# Fitting a helix and a tail to a DUF306 domain

The starting design is an 85-residue minibinder that lays its third helix across the strands of a DUF306 domain-containing protein and runs its C-terminal tail along a neighboring loop. The structures and binding effects here all come from computation, with nothing measured in a lab.

Target: MKKTFLLTALFMALLALSGCNDSSTLQETDLMHHRFVLTKVNGQDIPLDDQAELIFGENMTITGKMCNHFSGKVTLDNGSIKGSGIVMTKMLCNDDQLNQLDYIIENLITEGTKINLKNNQLTLKNNNNELIYQLKDLM

Starting binder: SYLEVIRVLKKLRKKVKKVKEPEAKEIYGELSKAIEFVEEKYENNEGFSEEEKEYIQKVFIKAVSFLLERGFELDPEAKKLYLNN

This is the structural model for those sequences.
């Protein structure tokens, strides 16, 4: 009888722990229907006239551009996003930094990246790269 | 090549036709105009300007985003659209 009561009490305590951590967790609704403009790459400021952007649309579809235009579908899981593959136009731009940024964003989304939104700044970060975007009102 | 661009856009247009929504008709029309534009460039042996590349890119990405939002999978050869002159 005492062992059975202890197992029941432990089970109830485990259930109580599952509900506590939701207040600071990034949700899909925090991202969807928002436009973000790239401001920093690996600590380096990006000129505002480059118009590099990332948009979250319906069903966590992303659309954006650097040199090329891209689109994909992502899954948000515990502060990270990952896509199964990015659809992208392929051309060479005259700016080698833009060509490099196309490669960075494709790999970052495909491999999976930590994502945080704080003070209208979106941070995408993995072991190799950090991208900082500013939330920008659509139109 | 231009023929590859045309093939990719035609594949997207075929998938968009399966979607029974008013927006699908608009995107189908945009793809049709872009295909006709690329066909004319090919027939006339002309390259794309930067503005013309931007136009084709926007039509392509809009159609892709529309299909991905609705759970379509794209063929591997339709995942990259090469626009070098």

Helix 3 covers the target's His69, Phe70 and Ser71 and reaches Val87, Thr89 and Met91. The tail makes backbone hydrogen bonds to the target's Met88 and Lys90. Each round tests one mutation in the binder against the incumbent, the best design so far.

## Along the tail

Leu83 bonds backbone to backbone with the target's Lys90. What happens to binding with L83Y? It probably deteriorates sharply. The model cannot place the variant reliably, perhaps because a bulky ring disturbs the tail's fit.

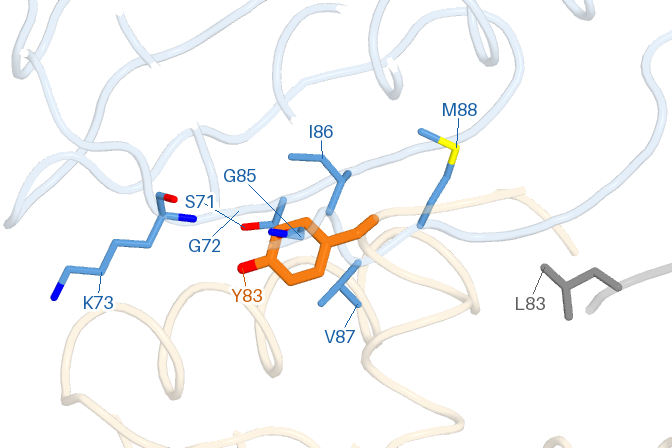
L83Y overlaid on the incumbent's pose near target Ser71 and Gly85 to Met88, with the old side chain gray, the new one orange and target residues blue. In every panel, a dashed line is a polar contact in that particular model; the text goes by what most predictions agree on, which may be fewer bonds.

Leu81 rests on the target's Thr89 and shares backbone bonds with Met88 and Lys90. Is L81M bad news? Yes, very bad news for predicted binding. No dependable complex emerges. Methionine is also hydrophobic, so leucine's branched shape may be what matters.

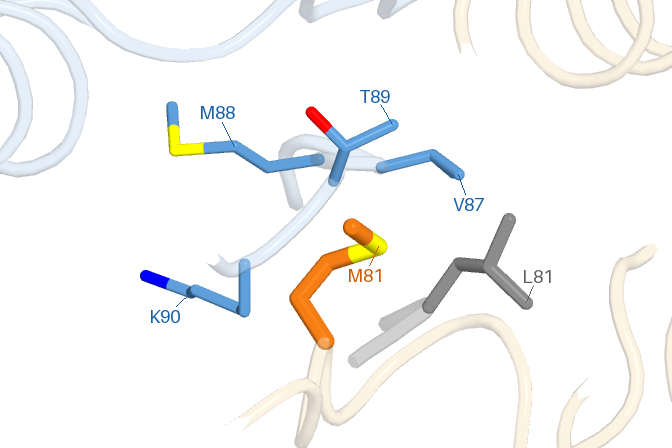
L81M overlaid on the incumbent's pose beside target Val87 to Lys90.

Lys79 touches the target's Val87 and bonds to Met88 through its backbone. Is the K79R variant a worse binder than the incumbent? Yes, far worse by prediction. Its placement is uncertain even though the charge is preserved, and the contacts don't say why.

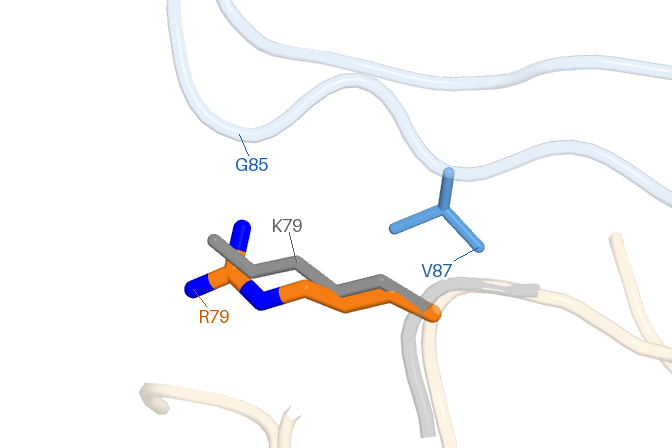
K79R near target Gly85 and Val87.

## The helices and the tail

Gln57, in helix 3, sits among the target's His69, Thr89 and Met91, hydrogen bonding to Thr89. What does Q57L do to binding? It probably weakens it greatly. The model finds no convincing arrangement; a branched, greasy side chain may suit this partly polar spot poorly.

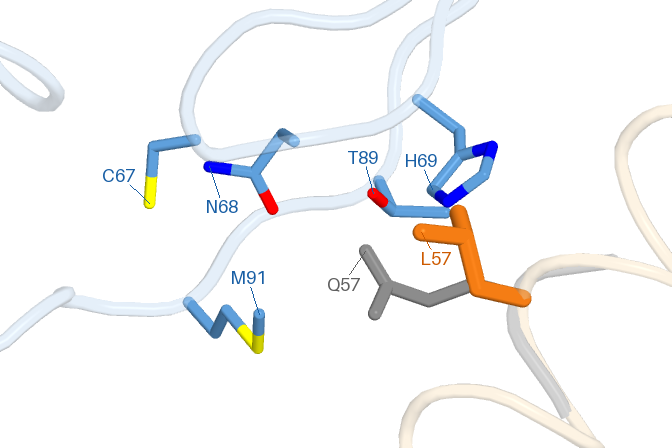
Q57L overlaid on the incumbent's pose near target His69, Thr89 and Met91.

Leu3, in helix 1, has no lasting contact with the target. Does L3A spell trouble? No, predicted binding improves, and this variant becomes the incumbent. Ala3 also stays clear of the target, while the binder's Asn84 gains contact with target Met91. Any benefit is presumably indirect.

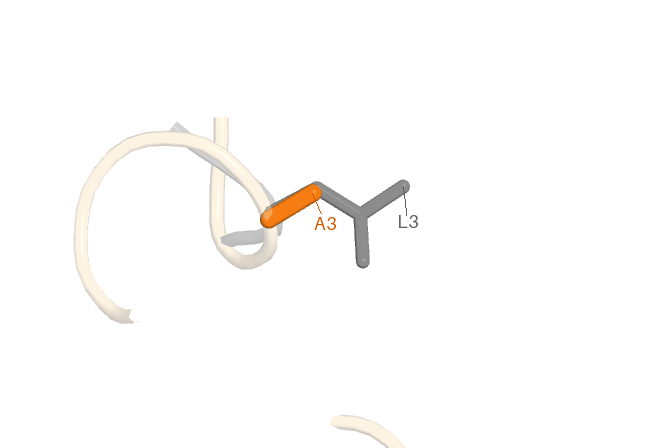
L3A, with no target residue close enough to draw.

Back in the tail, Leu83 has its backbone bond to target Lys90. Does L83A bind less well than the incumbent? Yes, the prediction is much worse, with no trustworthy pose. Since both a larger and a smaller residue fare badly, leucine's size may help hold the backbone in position.

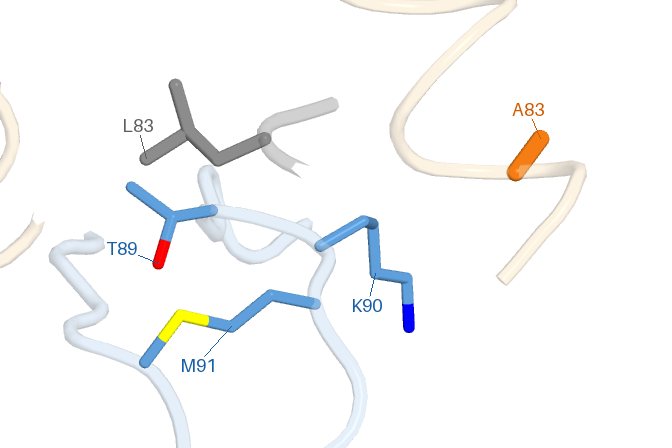
L83A overlaid on the incumbent's pose beside target Thr89, Lys90 and Met91.

Val64 of helix 3 lies against the target's Val87. How does binding respond to V64F? It probably falls steeply. The model no longer settles on a complex, suggesting too little room for a ring.

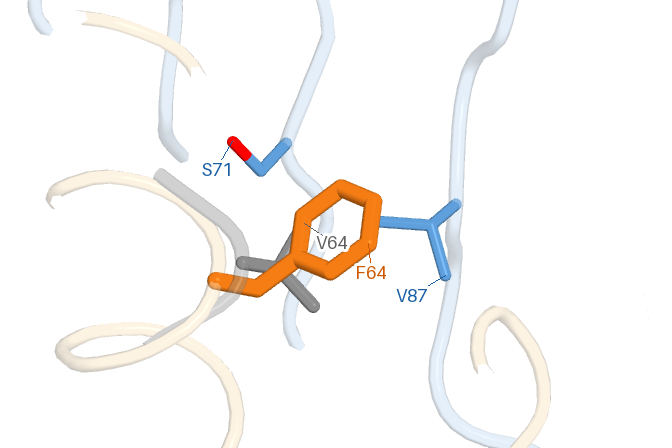
V64F near target Ser71 and Val87.

Glu54 leans on the target's His69 and hydrogen bonds to it. Is E54K bad for binding? Yes, according to the model. Lys54 keeps no consistent hold on the target. It gives up a hydrogen-bond acceptor and brings positive charge near target Lys65, either of which could hurt.

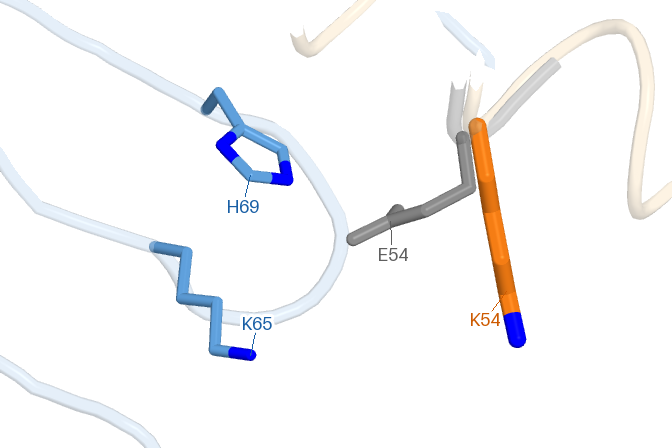
E54K near target Lys65 and His69.

The tail's Tyr82 rests against target Lys90. Is Y82D worse than the incumbent? No, it is predicted to be far better, and it takes over, with L3A retained. Asp82 still touches Lys90, while the binder's like-charged Lys80 moves out of contact with it. In helix 3, Leu68 gains target Thr61 and Glu69 bonds to the backbone of target Glu58, though the binder's Leu74 loses Val87. An acid beside a lysine plausibly explains the gain.

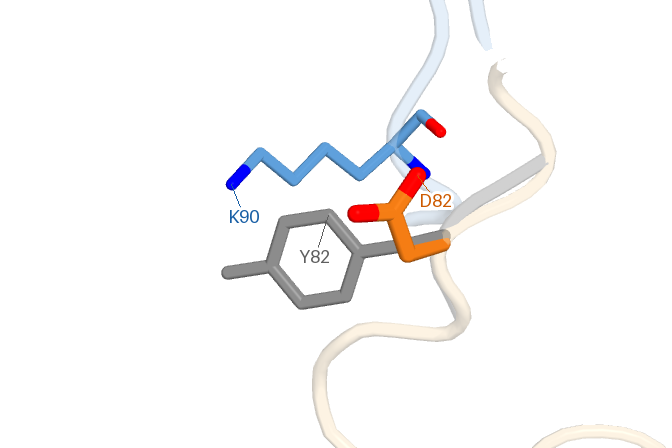
Y82D beside target Lys90.

## The face of helix 3

Leu68 covers the target's Thr61, Ser71 and Gly72. What happens to binding with L68F? It probably stays level, so the incumbent stands. The ring also reaches target Lys73 and Val87, and the binder's Glu73 forms a salt bridge with that lysine. But the tail loses its Lys79 backbone bond to target Met88, so gains and losses may cancel.

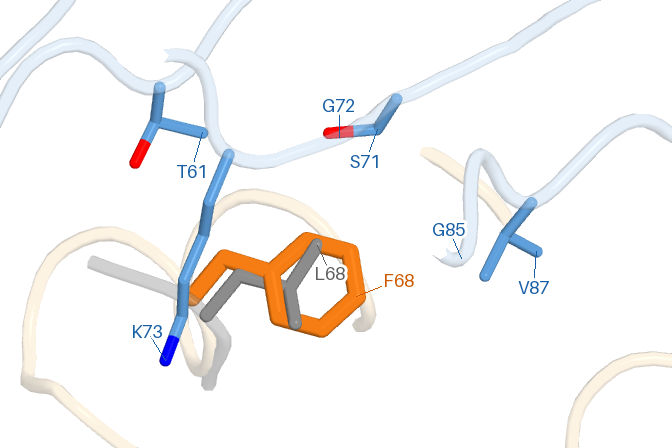
L68F among target Thr61, Ser71, Gly72, Lys73 and Val87.

In the incumbent, Glu54 holds target His69 and also forms a salt bridge with target Lys65. Is E54A bad news? Yes, binding is expected to weaken. Ala54 makes no stable contact, and the binder's Lys58 loses His69, although Asp82 gains a salt bridge to target Lys90. Alanine adds no charge, so losing glutamate's interactions seems costly in itself.

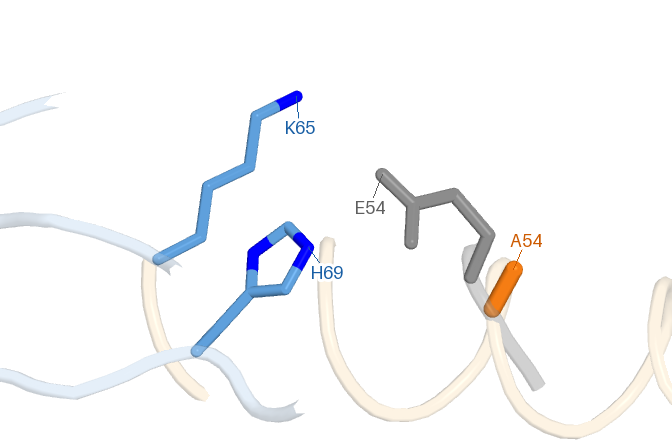
E54A near target Lys65 and His69.

Phe60 sits on the target's Val87 and Thr89. Is F60Y the weaker binder? No, the predictions are comparable, and phenylalanine stays. Tyrosine touches the same residues while other contacts shuffle, and its hydroxyl apparently adds little.

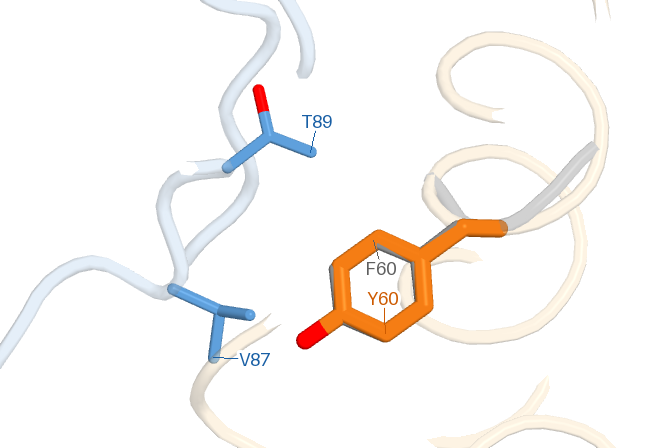
F60Y against target Val87 and Thr89.

## Where the tail begins

Lys79 now meets the target through its backbone bond to Met88. What does K79F do to binding? It probably improves it, and the mutation joins L3A and Y82D in the incumbent. Phe79 only grazes target Val87, and the backbone bond disappears. However, the binder's Pro76 settles against target Gly85 and Ile86, and Lys80 returns to Lys90, while Leu83 loses contact with Thr89. The ring may work by repositioning the tail.

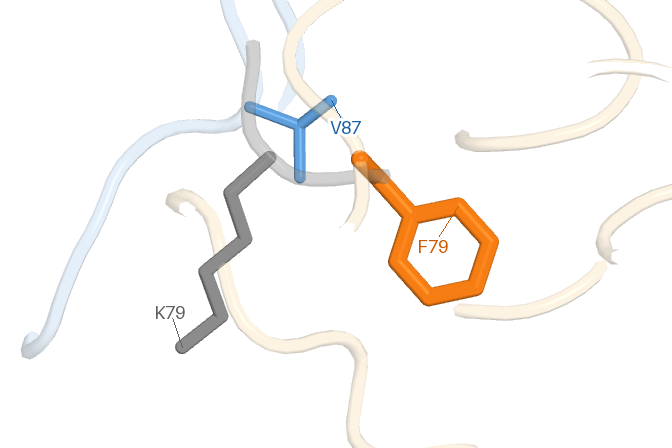
K79F near target Val87.

## Helix 3, from Met91 to Ser71

Gln57 now hydrogen bonds to target Thr89 and the His69 backbone, and still touches Met91. Does Q57S hurt? No, it is predicted to be neither good nor bad, and is not kept. Ser57 retains only contact with His69. The hydrogen bonds therefore look dispensable here, and leucine's earlier trouble may reflect shape or greasiness, although it was tested in a different background.

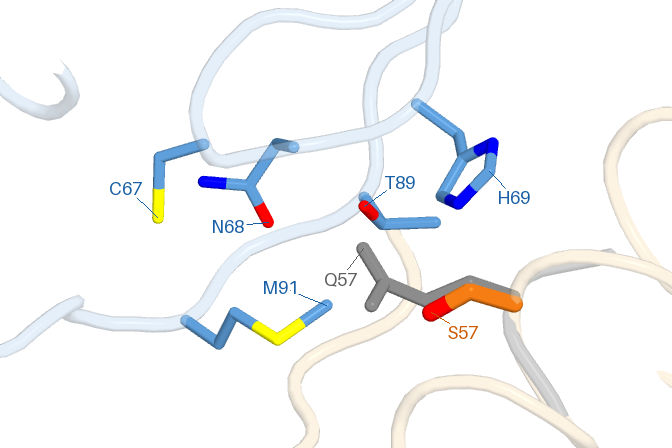
Q57S near target His69, Thr89 and Met91.

Ile61 nestles against the target's His69, Phe70 and Ser71. Is I61W worse than the incumbent? Yes, by a wide predicted margin. The model cannot dock it with any certainty, likely because tryptophan is too large for this central position.

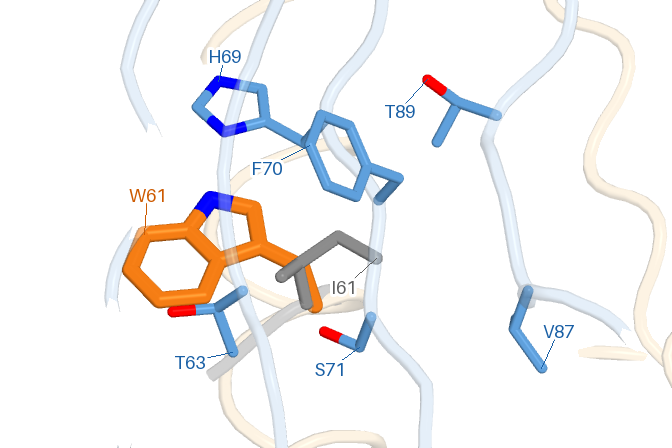
I61W overlaid near target Thr63, His69, Phe70, Ser71, Val87 and Thr89.

Glu50 just brushes the target's Met91. How does binding change with E50F? It probably holds steady, leaving the incumbent in place. Phe50 makes fuller contact with Met91, perhaps offset by the loss of Gln57's bond to the target's His69 backbone and Lys80's contact with Lys90.

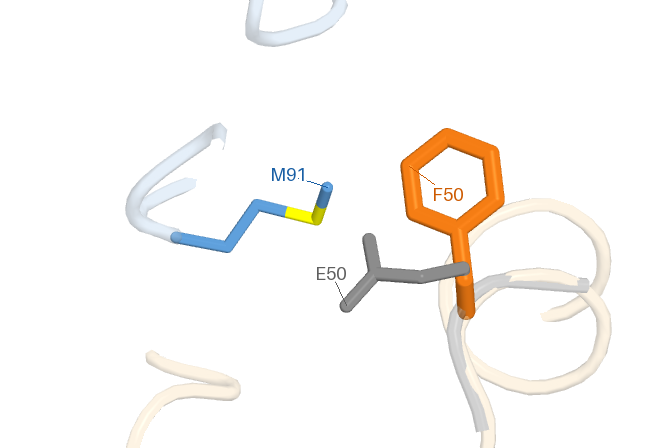
E50F beside target Met91.

The binder's Ser65 now only skims target Thr61, Thr63 and Ser71. Is S65T bad news? No, predicted binding is about the same, and serine stays. Threonine hydrogen bonds to target Ser71, but that bond may do little more than replace one to water.

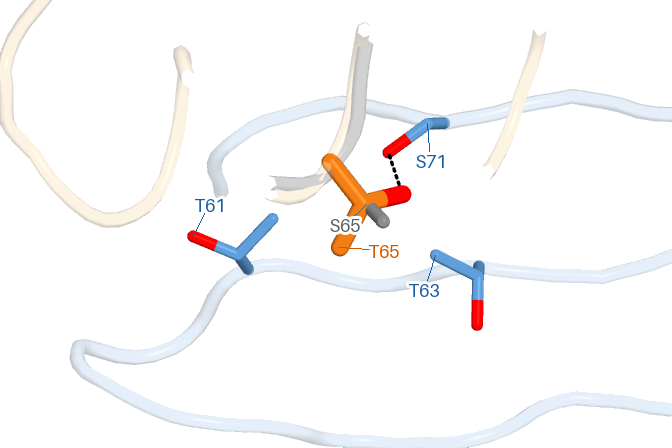
S65T near target Thr61, Thr63 and Ser71.

Glu50 still has only its glancing contact with target Met91. Does E50M bind worse than the incumbent? No, they are comparable in the model, and glutamate remains. Methionine rests against Met91 as phenylalanine does, suggesting that hydrophobic contact at this edge earns little.

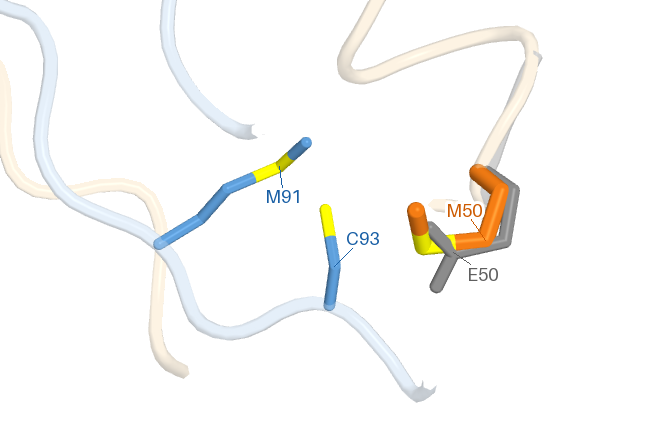
E50M near target Met91 and Cys93.

## What this target wants

The best design carries L3A, Y82D and K79F. It has a confidently modelled interface and is predicted to bind far better than the start.

Final binder: SYAEVIRVLKKLRKKVKKVKEPEAKEIYGELSKAIEFVEEKYENNEGFSEEEKEYIQKVFIKAVSFLLERGFELDPEAFKLDLNN

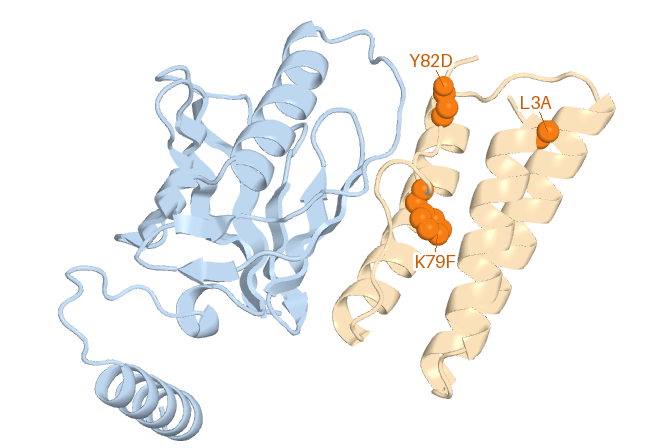
The final complex, with the target pale blue, the binder pale orange and the side chains at positions 3, 79 and 82 as orange spheres.

On helix 3, the predictions favor compact hydrophobic residues: Ile61 over the target's His69 to Ser71, and Val64 against its Val87. They also favor Glu54 facing target Lys65 and His69. Binder position 60 accepts phenylalanine or tyrosine, 68 leucine or phenylalanine, and 57 glutamine or serine. Extra contact from positions 50 and 65 brings no clear gain.

In the tail, the predictions favor Leu81 and Leu83 pairing backbones with target Lys90, aspartate at 82 beside that lysine's charge, and phenylalanine at 79. Away from the interface, they prefer alanine to leucine at 3. They warn against large rings at 61 and 64, leucine at 57, arginine at 79, giving up the acid at 54, and replacing either of those tail leucines.